# Minibinder swaps against a Parcubacteria NUDIX hydrolase

The target was a NUDIX hydrolase from the Parcubacteria group.

Target sequence: MKLIGIAVVILYDDNKKILMQQRGNDEKYYAGYWGCFGGHMENDETPKDALERELVEELEYKVKNPVLLVTNEFIDGDSKIVTHNFIEKYDKSQQLVQHEGKGYGWFTVDDALKLKITDLRRDTLLKARNFLDEC

Starting binder sequence: SSGMSPEELAELIVERLSERLPLSEELKEAMRKDLVWVLSEGFSDPVSVAVAYLFSAFVEYTGSGSRSDRQIIKEVVEEVLG

Computed backbone of the complex, before any changes:
């Protein structure tokens, strides 16, 4: 059984809108679906290490104090996929610098729940809403 | 939005965008379809959703999107939708 680690983060702004990105229409899986920024954990990375690397690469954004919302697990063939889902207040002193191929937007959580999203993403968004309601 | 249908609003937004951004006919059509859907769906913040979809389409079709591109999209959507 292979373990595949993934780390993603939901950034939220002062209006409690969350940042999401859309997959391209030519993607093999989940074309046109909306998701979070992040990616695969490499080698000996912790989930936070992976977030730091991925968000600098994708957005030129340095994560500061991400909070774990939920860890999801599922089996895909001979692999166990483990996703660590974080949330962080967007540090607006850092301007997002979009890298090519990444369309994104800010949504209320309720609007994000109406987008094309996976069931696992839906669960994460519901937990994010609970977190934001306590803020 | 002075009584305009989603189709009429989408057309106006795309027309104004094409004055400021290099839009192919294929991209214009994709944007119109996205806008009609967004404006018909009943989102709580349709301005923000429209901006997200239009910027995503722009990046998809052109291969890139700058902050100034996104700002232009935002300005046009806000001018038309308020």
């Amino acid at each position: 059984m292979k373990l595949i680690g993934i780390a993603v983060v939901i950034l939220y702004d002062d209006n409690k809108k969350i940042l999401m990105q859309q997959r391209g229409n030519d993607e093999k899986y989940y074309a046109g679906y909306w998701g979070c920024f992040g990616g695969h954990m490499e080698n000996d990375e912790t989930p936070k290490d992976a977030l730091e690397r991925e968000l600098v690469e994708e957005l030129e954004y340095k994560v500061k104090n991400p909070v774990l919302l939920v860890t999801n697990e599922f089996i895909d063939g001979d692999s166990k996929i483990v996703t660590h889902n974080f949330i962080e207040k967007y540090d607006k002193s850092q301007q997002l610098v979009q890298h090519e191929g990444k369309g994104y937007g800010w949504f209320t959580v309720d609007d994000a729940l109406k987008l094309k999203i996976t069931d696992l993403r839906r669960d994460t968004l519901l937990k994010a809403r609970n977190f934001l309601d306590e803020c | 939005s002075s009584g305009m249908s989603p189709e009429e609003l989408a057309e106006l937004i795309v027309e104004r965008l094409s004055e400021r951004l290099p839009l192919s006919e294929e991209l214009k059509e994709a944007m119109r379809k996205d806008l009609v859907w967004v404006l018909s769906e009943g989102f709580s913040d349709p301005v923000s959703v429209a901006v997200a979809y239009l910027f995503s389409a722009f990046v998809e079709y052109t291969g890139s999107g700058s902050r100034s591109d996104r700002q232009i999209i935002k300005e046009v959507v806000e001018e038309v939708l308020g």

All complexes here were modeled, and all binding outcomes were predicted from those models rather than measured.

## Round 1: Glu60→Gln

Binder Glu60, in helix 3, rested against target Gly24 and hydrogen-bonded to the backbone of Asn25, close to the negatively charged Asp26. Against the starting design, the Gln variant won on predicted affinity and became the running best.

Gln kept the backbone bond while also packing against Asn25 and hydrogen-bonding to its side chain. The neutral amide probably helped by preserving the residue's reach while removing repulsion from Asp26.

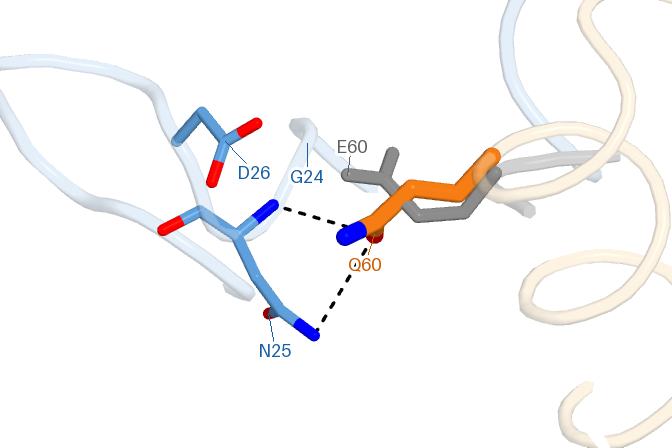
Glu60→Gln beside target Gly24, Asn25 and Asp26, with the old side chain gray, the new one orange and target residues blue. Throughout, dashed lines are the polar contacts of just the one model drawn; the text counts only contacts that most of the models share.

## Round 2: Ser56→Glu

Binder Ser56, in helix 3, hydrogen-bonded to target Gln22 and lay against Gln22 and Gly103. With Glu here, the prediction was that binding would be severely compromised, and Ser stayed.

The variant could not be placed on the target with confidence. A long, charged side chain may have been hard to accommodate where a small hydroxyl had fitted.

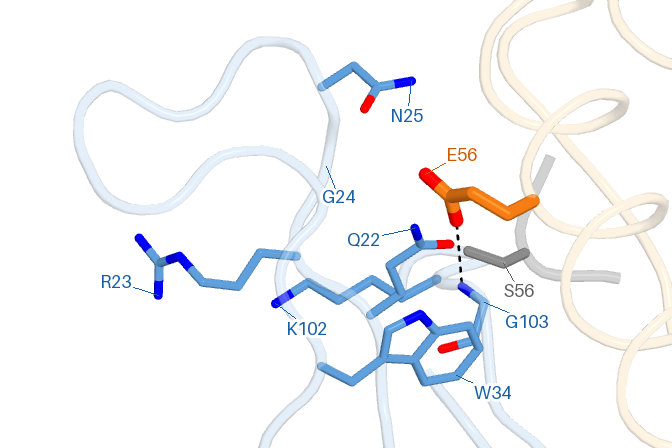
Ser56→Glu near target Gln22, Trp34 and Gly103.

## Round 3: Phe43→Val

Binder Phe43, in the loop before helix 3, packed against target Asp111, Lys114 and Leu115. The modeled complex suggested that Val greatly loosened binding versus the running best, so the swap was dropped.

Val reached only Asp111, and binder Phe55 lost touch with target Gly103. The aromatic ring had likely covered nonpolar surface on Lys114 and Leu115 that a short, branched side chain left exposed.

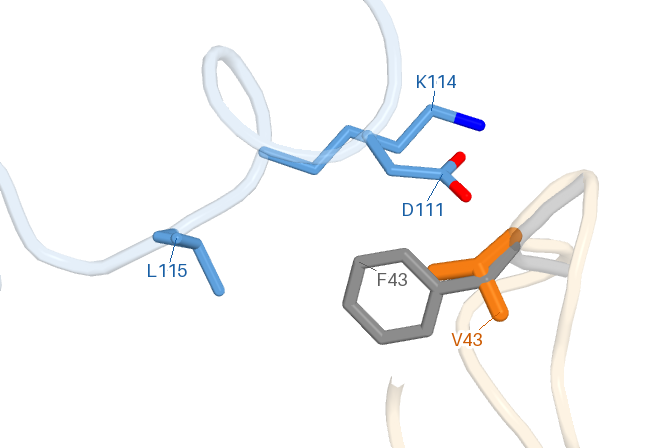
Phe43→Val with target Asp111, Lys114 and Leu115.

## Round 4: Ser44→Gly

Binder Ser44, in the same loop, hydrogen-bonded to target Asp111 through both its backbone and its hydroxyl. Against the running best, the Gly variant roughly tied on predicted affinity and was not kept.

The backbone bond survived without a side chain. The hydroxyl apparently added little, perhaps because water could satisfy Asp111 about as well.

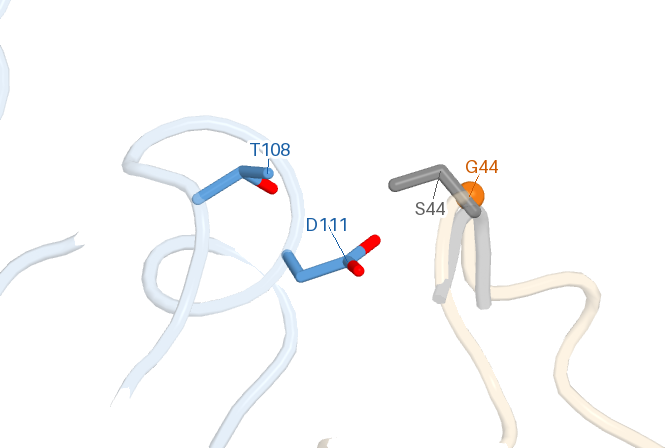
Ser44→Gly next to target Thr108 and Asp111.

## Round 5: Ser56→Asn

This swap put an amide in place of the binder hydroxyl that bonded to target Gln22 beside Gly103. Binding was expected to suffer badly with Asn, and the running best retained Ser.

Asn kept the local contacts and added a bond to the target's Gly103 backbone. Elsewhere, however, binder Ser48, Val49 and Phe55 lost contacts with target Lys17, Asp111 and Gly103, respectively. As with Glu, size was a plausible cause: the larger residue may have nudged helix 3 out of its seat.

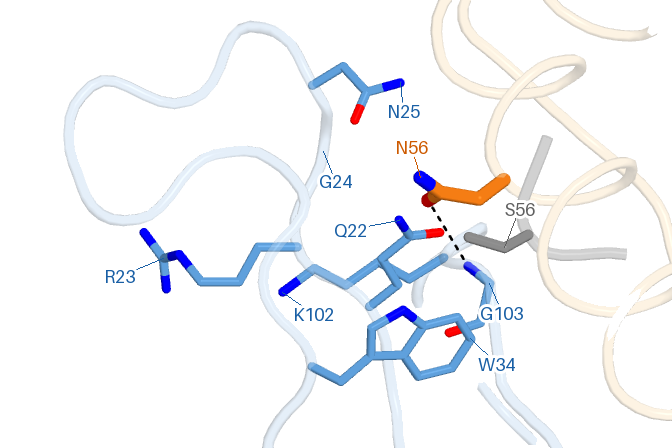
Ser56→Asn among target Gln22, Trp34 and Gly103.

## Round 6: Ala52→Pro

Binder Ala52, in helix 3, set its methyl group against target Trp34 and Phe107. Modeling indicated that Pro bound far more loosely than the running best, and it was discarded.

Pro touched both aromatics and Gly105, but binder Phe55 came away from target Gly103 and Tyr104, and binder Ser56 stopped packing on target Gln22. Proline lacks the backbone NH needed for helical hydrogen bonding, so it probably distorted the next turn.

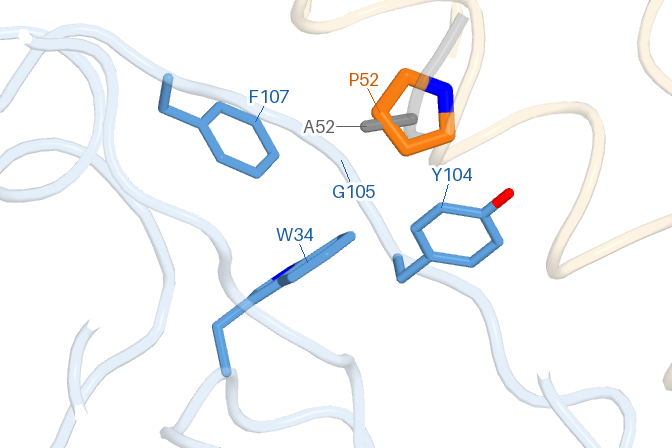
Ala52→Pro facing target Trp34, Gly105 and Phe107.

## Round 7: Ala52→Phe

Next, an aromatic ring replaced the binder methyl that touched target Trp34 and Phe107. The Phe variant lost heavily to the running best on predicted affinity and was set aside.

No reliable binding arrangement emerged. Aromatic neighbors can welcome another ring, but there was probably too little room for a bulky, rigid one here.

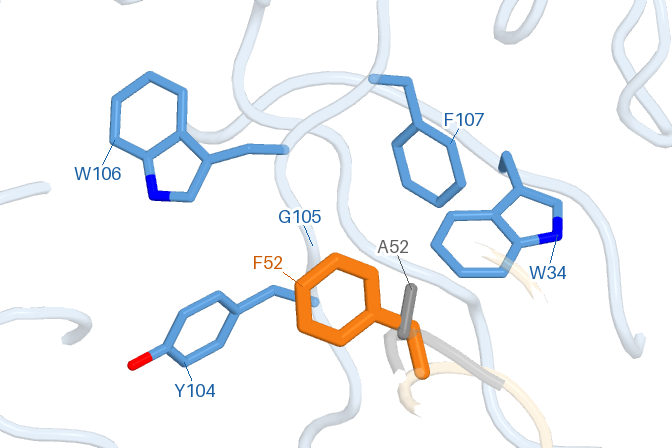
Ala52→Phe near target Trp34, Gly105 and Phe107.

## Round 8: Ala52→Gly

This swap removed the methyl of binder Ala52 from beside target Trp34 and Phe107. The prediction was that binding would improve with Gly, and this variant became the running best.

Gly only grazed target Trp34, Tyr104 and Gly105, so new contacts did not explain the gain. Losing the methyl may have let the helix settle more comfortably, outweighing glycine's usual cost to helix stability.

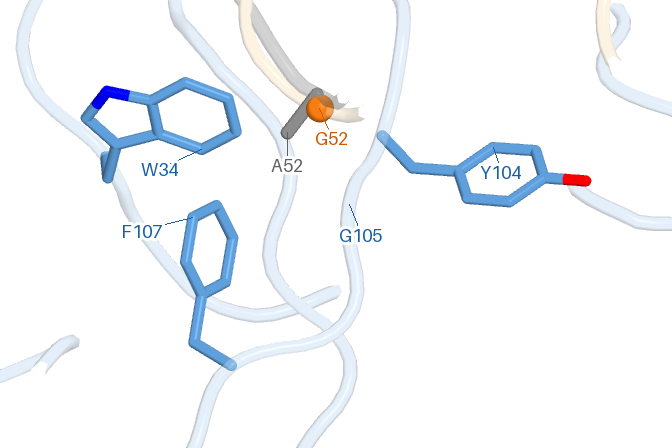
Ala52→Gly opposite target Trp34, Tyr104, Gly105 and Phe107.

## Round 9: Tyr53→Val

Binder Tyr53, in helix 3, hydrogen-bonded to target Trp34 and packed against Trp34 and Leu115. The modeled complex suggested that Val tightened binding versus the running best, and the swap was carried forward.

Val made only faint contact with Trp34, which binder Ser56 now packed against. Binder Phe43 lost target Leu115, and binder Gln60 lost its bond to the target's Asn25 side chain. These losses left the gain hard to explain, though removing a large ring may have eased crowding around Trp34.

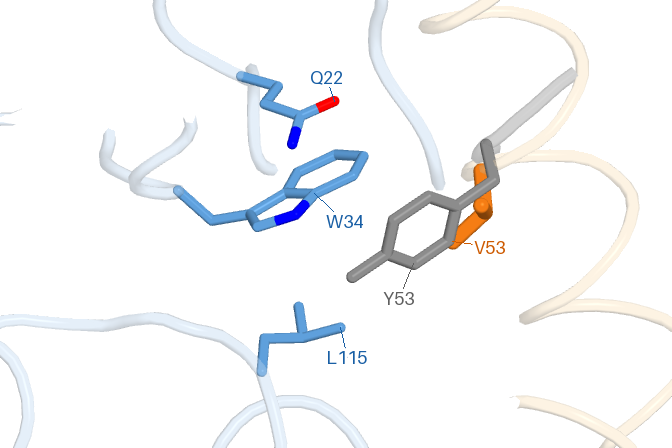
Tyr53→Val with target Gln22, Trp34 and Leu115.

## Round 10: Val49→Lys

Binder Val49, early in helix 3, packed against target Phe107 and Asp111. Against the running best, the Lys variant lost by a wide margin on predicted affinity, so Val remained.

The model gave no trustworthy placement for this variant. Although Lys could in principle pair with Asp111, burying its charge beside Phe107 and giving up compact hydrophobic packing probably cost more.

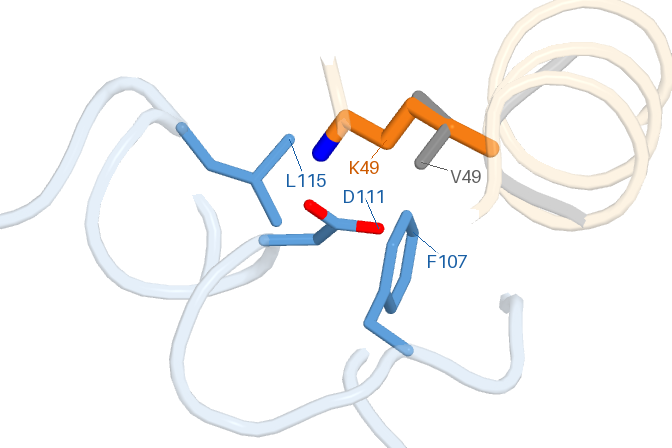
Val49→Lys, with the variant laid onto the earlier design's pose, near target Phe107, Asp111 and Leu115.

## Round 11: Gly52→Asn

Binder Gly52 lightly brushed target Trp34, Tyr104, Gly105 and Phe107. With Asn in its place, binding was expected to be essentially untouched, and Gly stayed.

Asn packed on target Gly105 and Phe107 and hydrogen-bonded to the Trp106 backbone. Binder Trp37 and Glu41 reached target Leu115 and Lys114, respectively, while binder Ser44, Gln60 and Arg70 each gave up contact. Gains and losses may have canceled. The position evidently had room for a modest polar side chain, at least with Val53 next door.

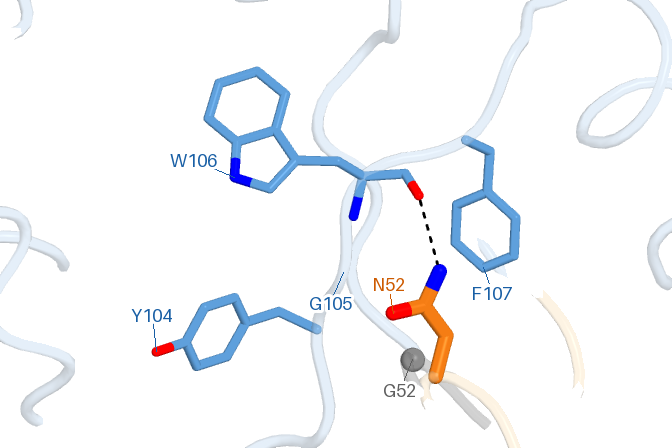
Gly52→Asn beside target Gly105, Trp106 and Phe107.

## Round 12: Arg70→Gln

Binder Arg70, in helix 4, lay against target Tyr104. The model suggested no real change in binding with Gln, and the running best stood.

Gln kept that packing and added a hydrogen bond to Tyr104. Arginine's charge seemed unnecessary, and the new bond may merely have replaced one with water.

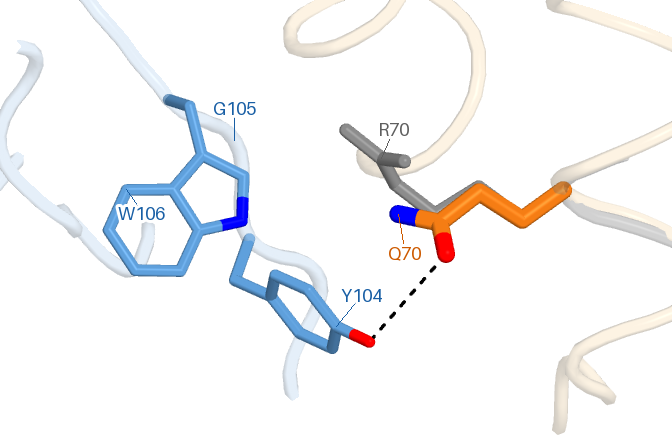
Arg70→Gln alongside target Tyr104.

## Round 13: Ser44→Thr

In the running best, binder Ser44 hydrogen-bonded to target Thr108 and Asp111, also engaging Asp111 through its backbone. The Thr variant came out about level on predicted affinity and was not adopted.

Thr reproduced these bonds, and its extra methyl found no new partner. Together with the Gly result, this suggested that the backbone mattered more than the side chain.

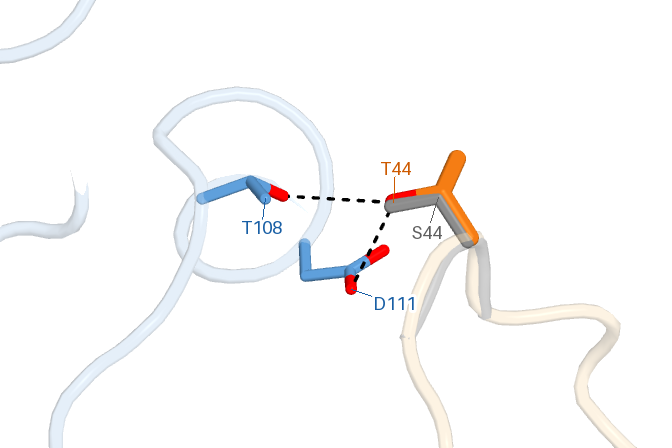
Ser44→Thr with target Thr108 and Asp111.

## Round 14: Arg67→Leu

Binder Arg67, in helix 4, packed on target Gln95 and hydrogen-bonded to it. Predicted binding would be largely unaffected by Leu, so Arg was left in place.

Leu preserved the packing without the bond. A link between flexible polar side chains often yields little, which may be why it was not missed.

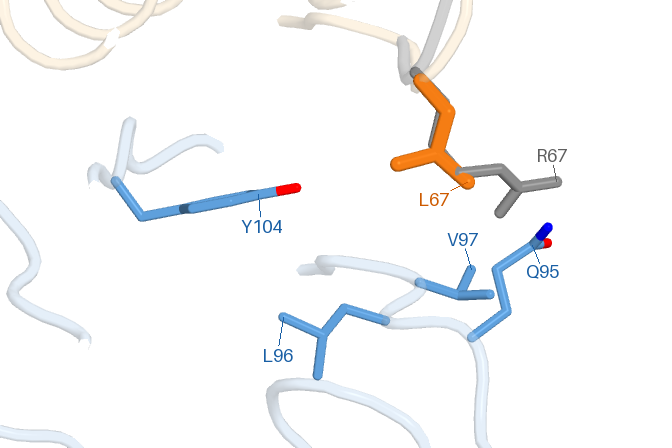
Arg67→Leu near target Gln95, Val97 and Tyr104.

## Round 15: Asp45→Ser

Binder Asp45, in the loop before helix 3, formed a salt bridge with target Lys17 and used its backbone to bond to Asp111. In the modeled complex, Ser left binding about where the running best had it, and the swap was not kept.

The salt bridge disappeared while the backbone bond held. The charge pair probably contributed little once the cost of shedding water was paid.

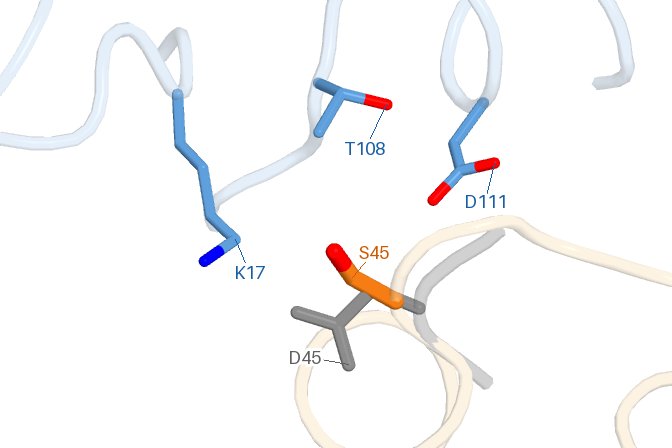
Asp45→Ser by target Lys17, Thr108 and Asp111.

## Round 16: Asp45→Glu

This swap lengthened binder Asp45, which paired with target Lys17 and made a backbone bond to Asp111. Against the running best, the Glu variant roughly tied on predicted affinity, and Asp remained.

Glu kept both interactions and packed on target Lys17 and Thr108. Binder Ser48 switched its hydrogen bond from target Lys17 to the Trp106 backbone. As with Ser, the preserved bond to Asp111 may have counted for more than the side chain.

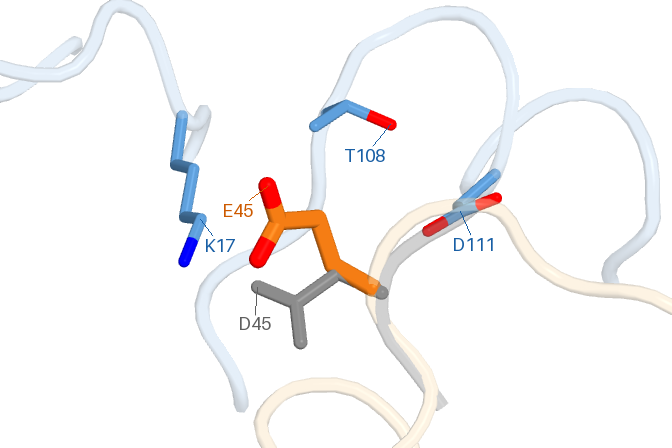
Asp45→Glu with target Lys17, Thr108 and Asp111.

## What this target wants from a binder

The best design overall carried Glu60→Gln, Ala52→Gly and Tyr53→Val. It was predicted to bind far better than the start, with a confidently modeled interface.

Final binder sequence: SSGMSPEELAELIVERLSERLPLSEELKEAMRKDLVWVLSEGFSDPVSVAVGVLFSAFVQYTGSGSRSDRQIIKEVVEEVLG

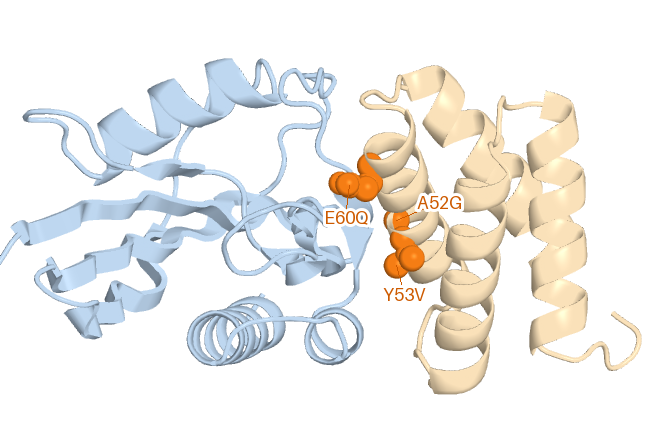
The whole final complex, with the target pale blue, the binder pale orange and side chains that differ from the start as orange spheres.

The predictions favored an interface carried by helix 3 and the preceding loop. They called for a large hydrophobic residue such as Phe at binder position 43, against target Asp111 and Lys114, and a compact one such as Val at 49, against target Phe107. Small, polar Ser suited position 56 beside target Gln22, and neutral Gln suited 60 near target Asp26. Around target Trp34, less bulk was preferred: Val at binder position 53 and Gly at 52, where Asn did about as well.

Binder positions 44 and 45 tolerated the side chains tried, always keeping their backbone bonds to target Asp111, and 67 and 70 did not need their charges. Binder Gly42, Ser48, Phe55 and Val59 also contacted the target but were never varied.

The predictions argued against shrinking binder Phe43, placing Lys at 49, putting proline or a bulky ring at 52, enlarging Ser56, or leaving a negative charge at 60. Extra hydrogen bonds alone did not ensure better predicted binding, and a comfortable fit for helix 3 appeared to matter more.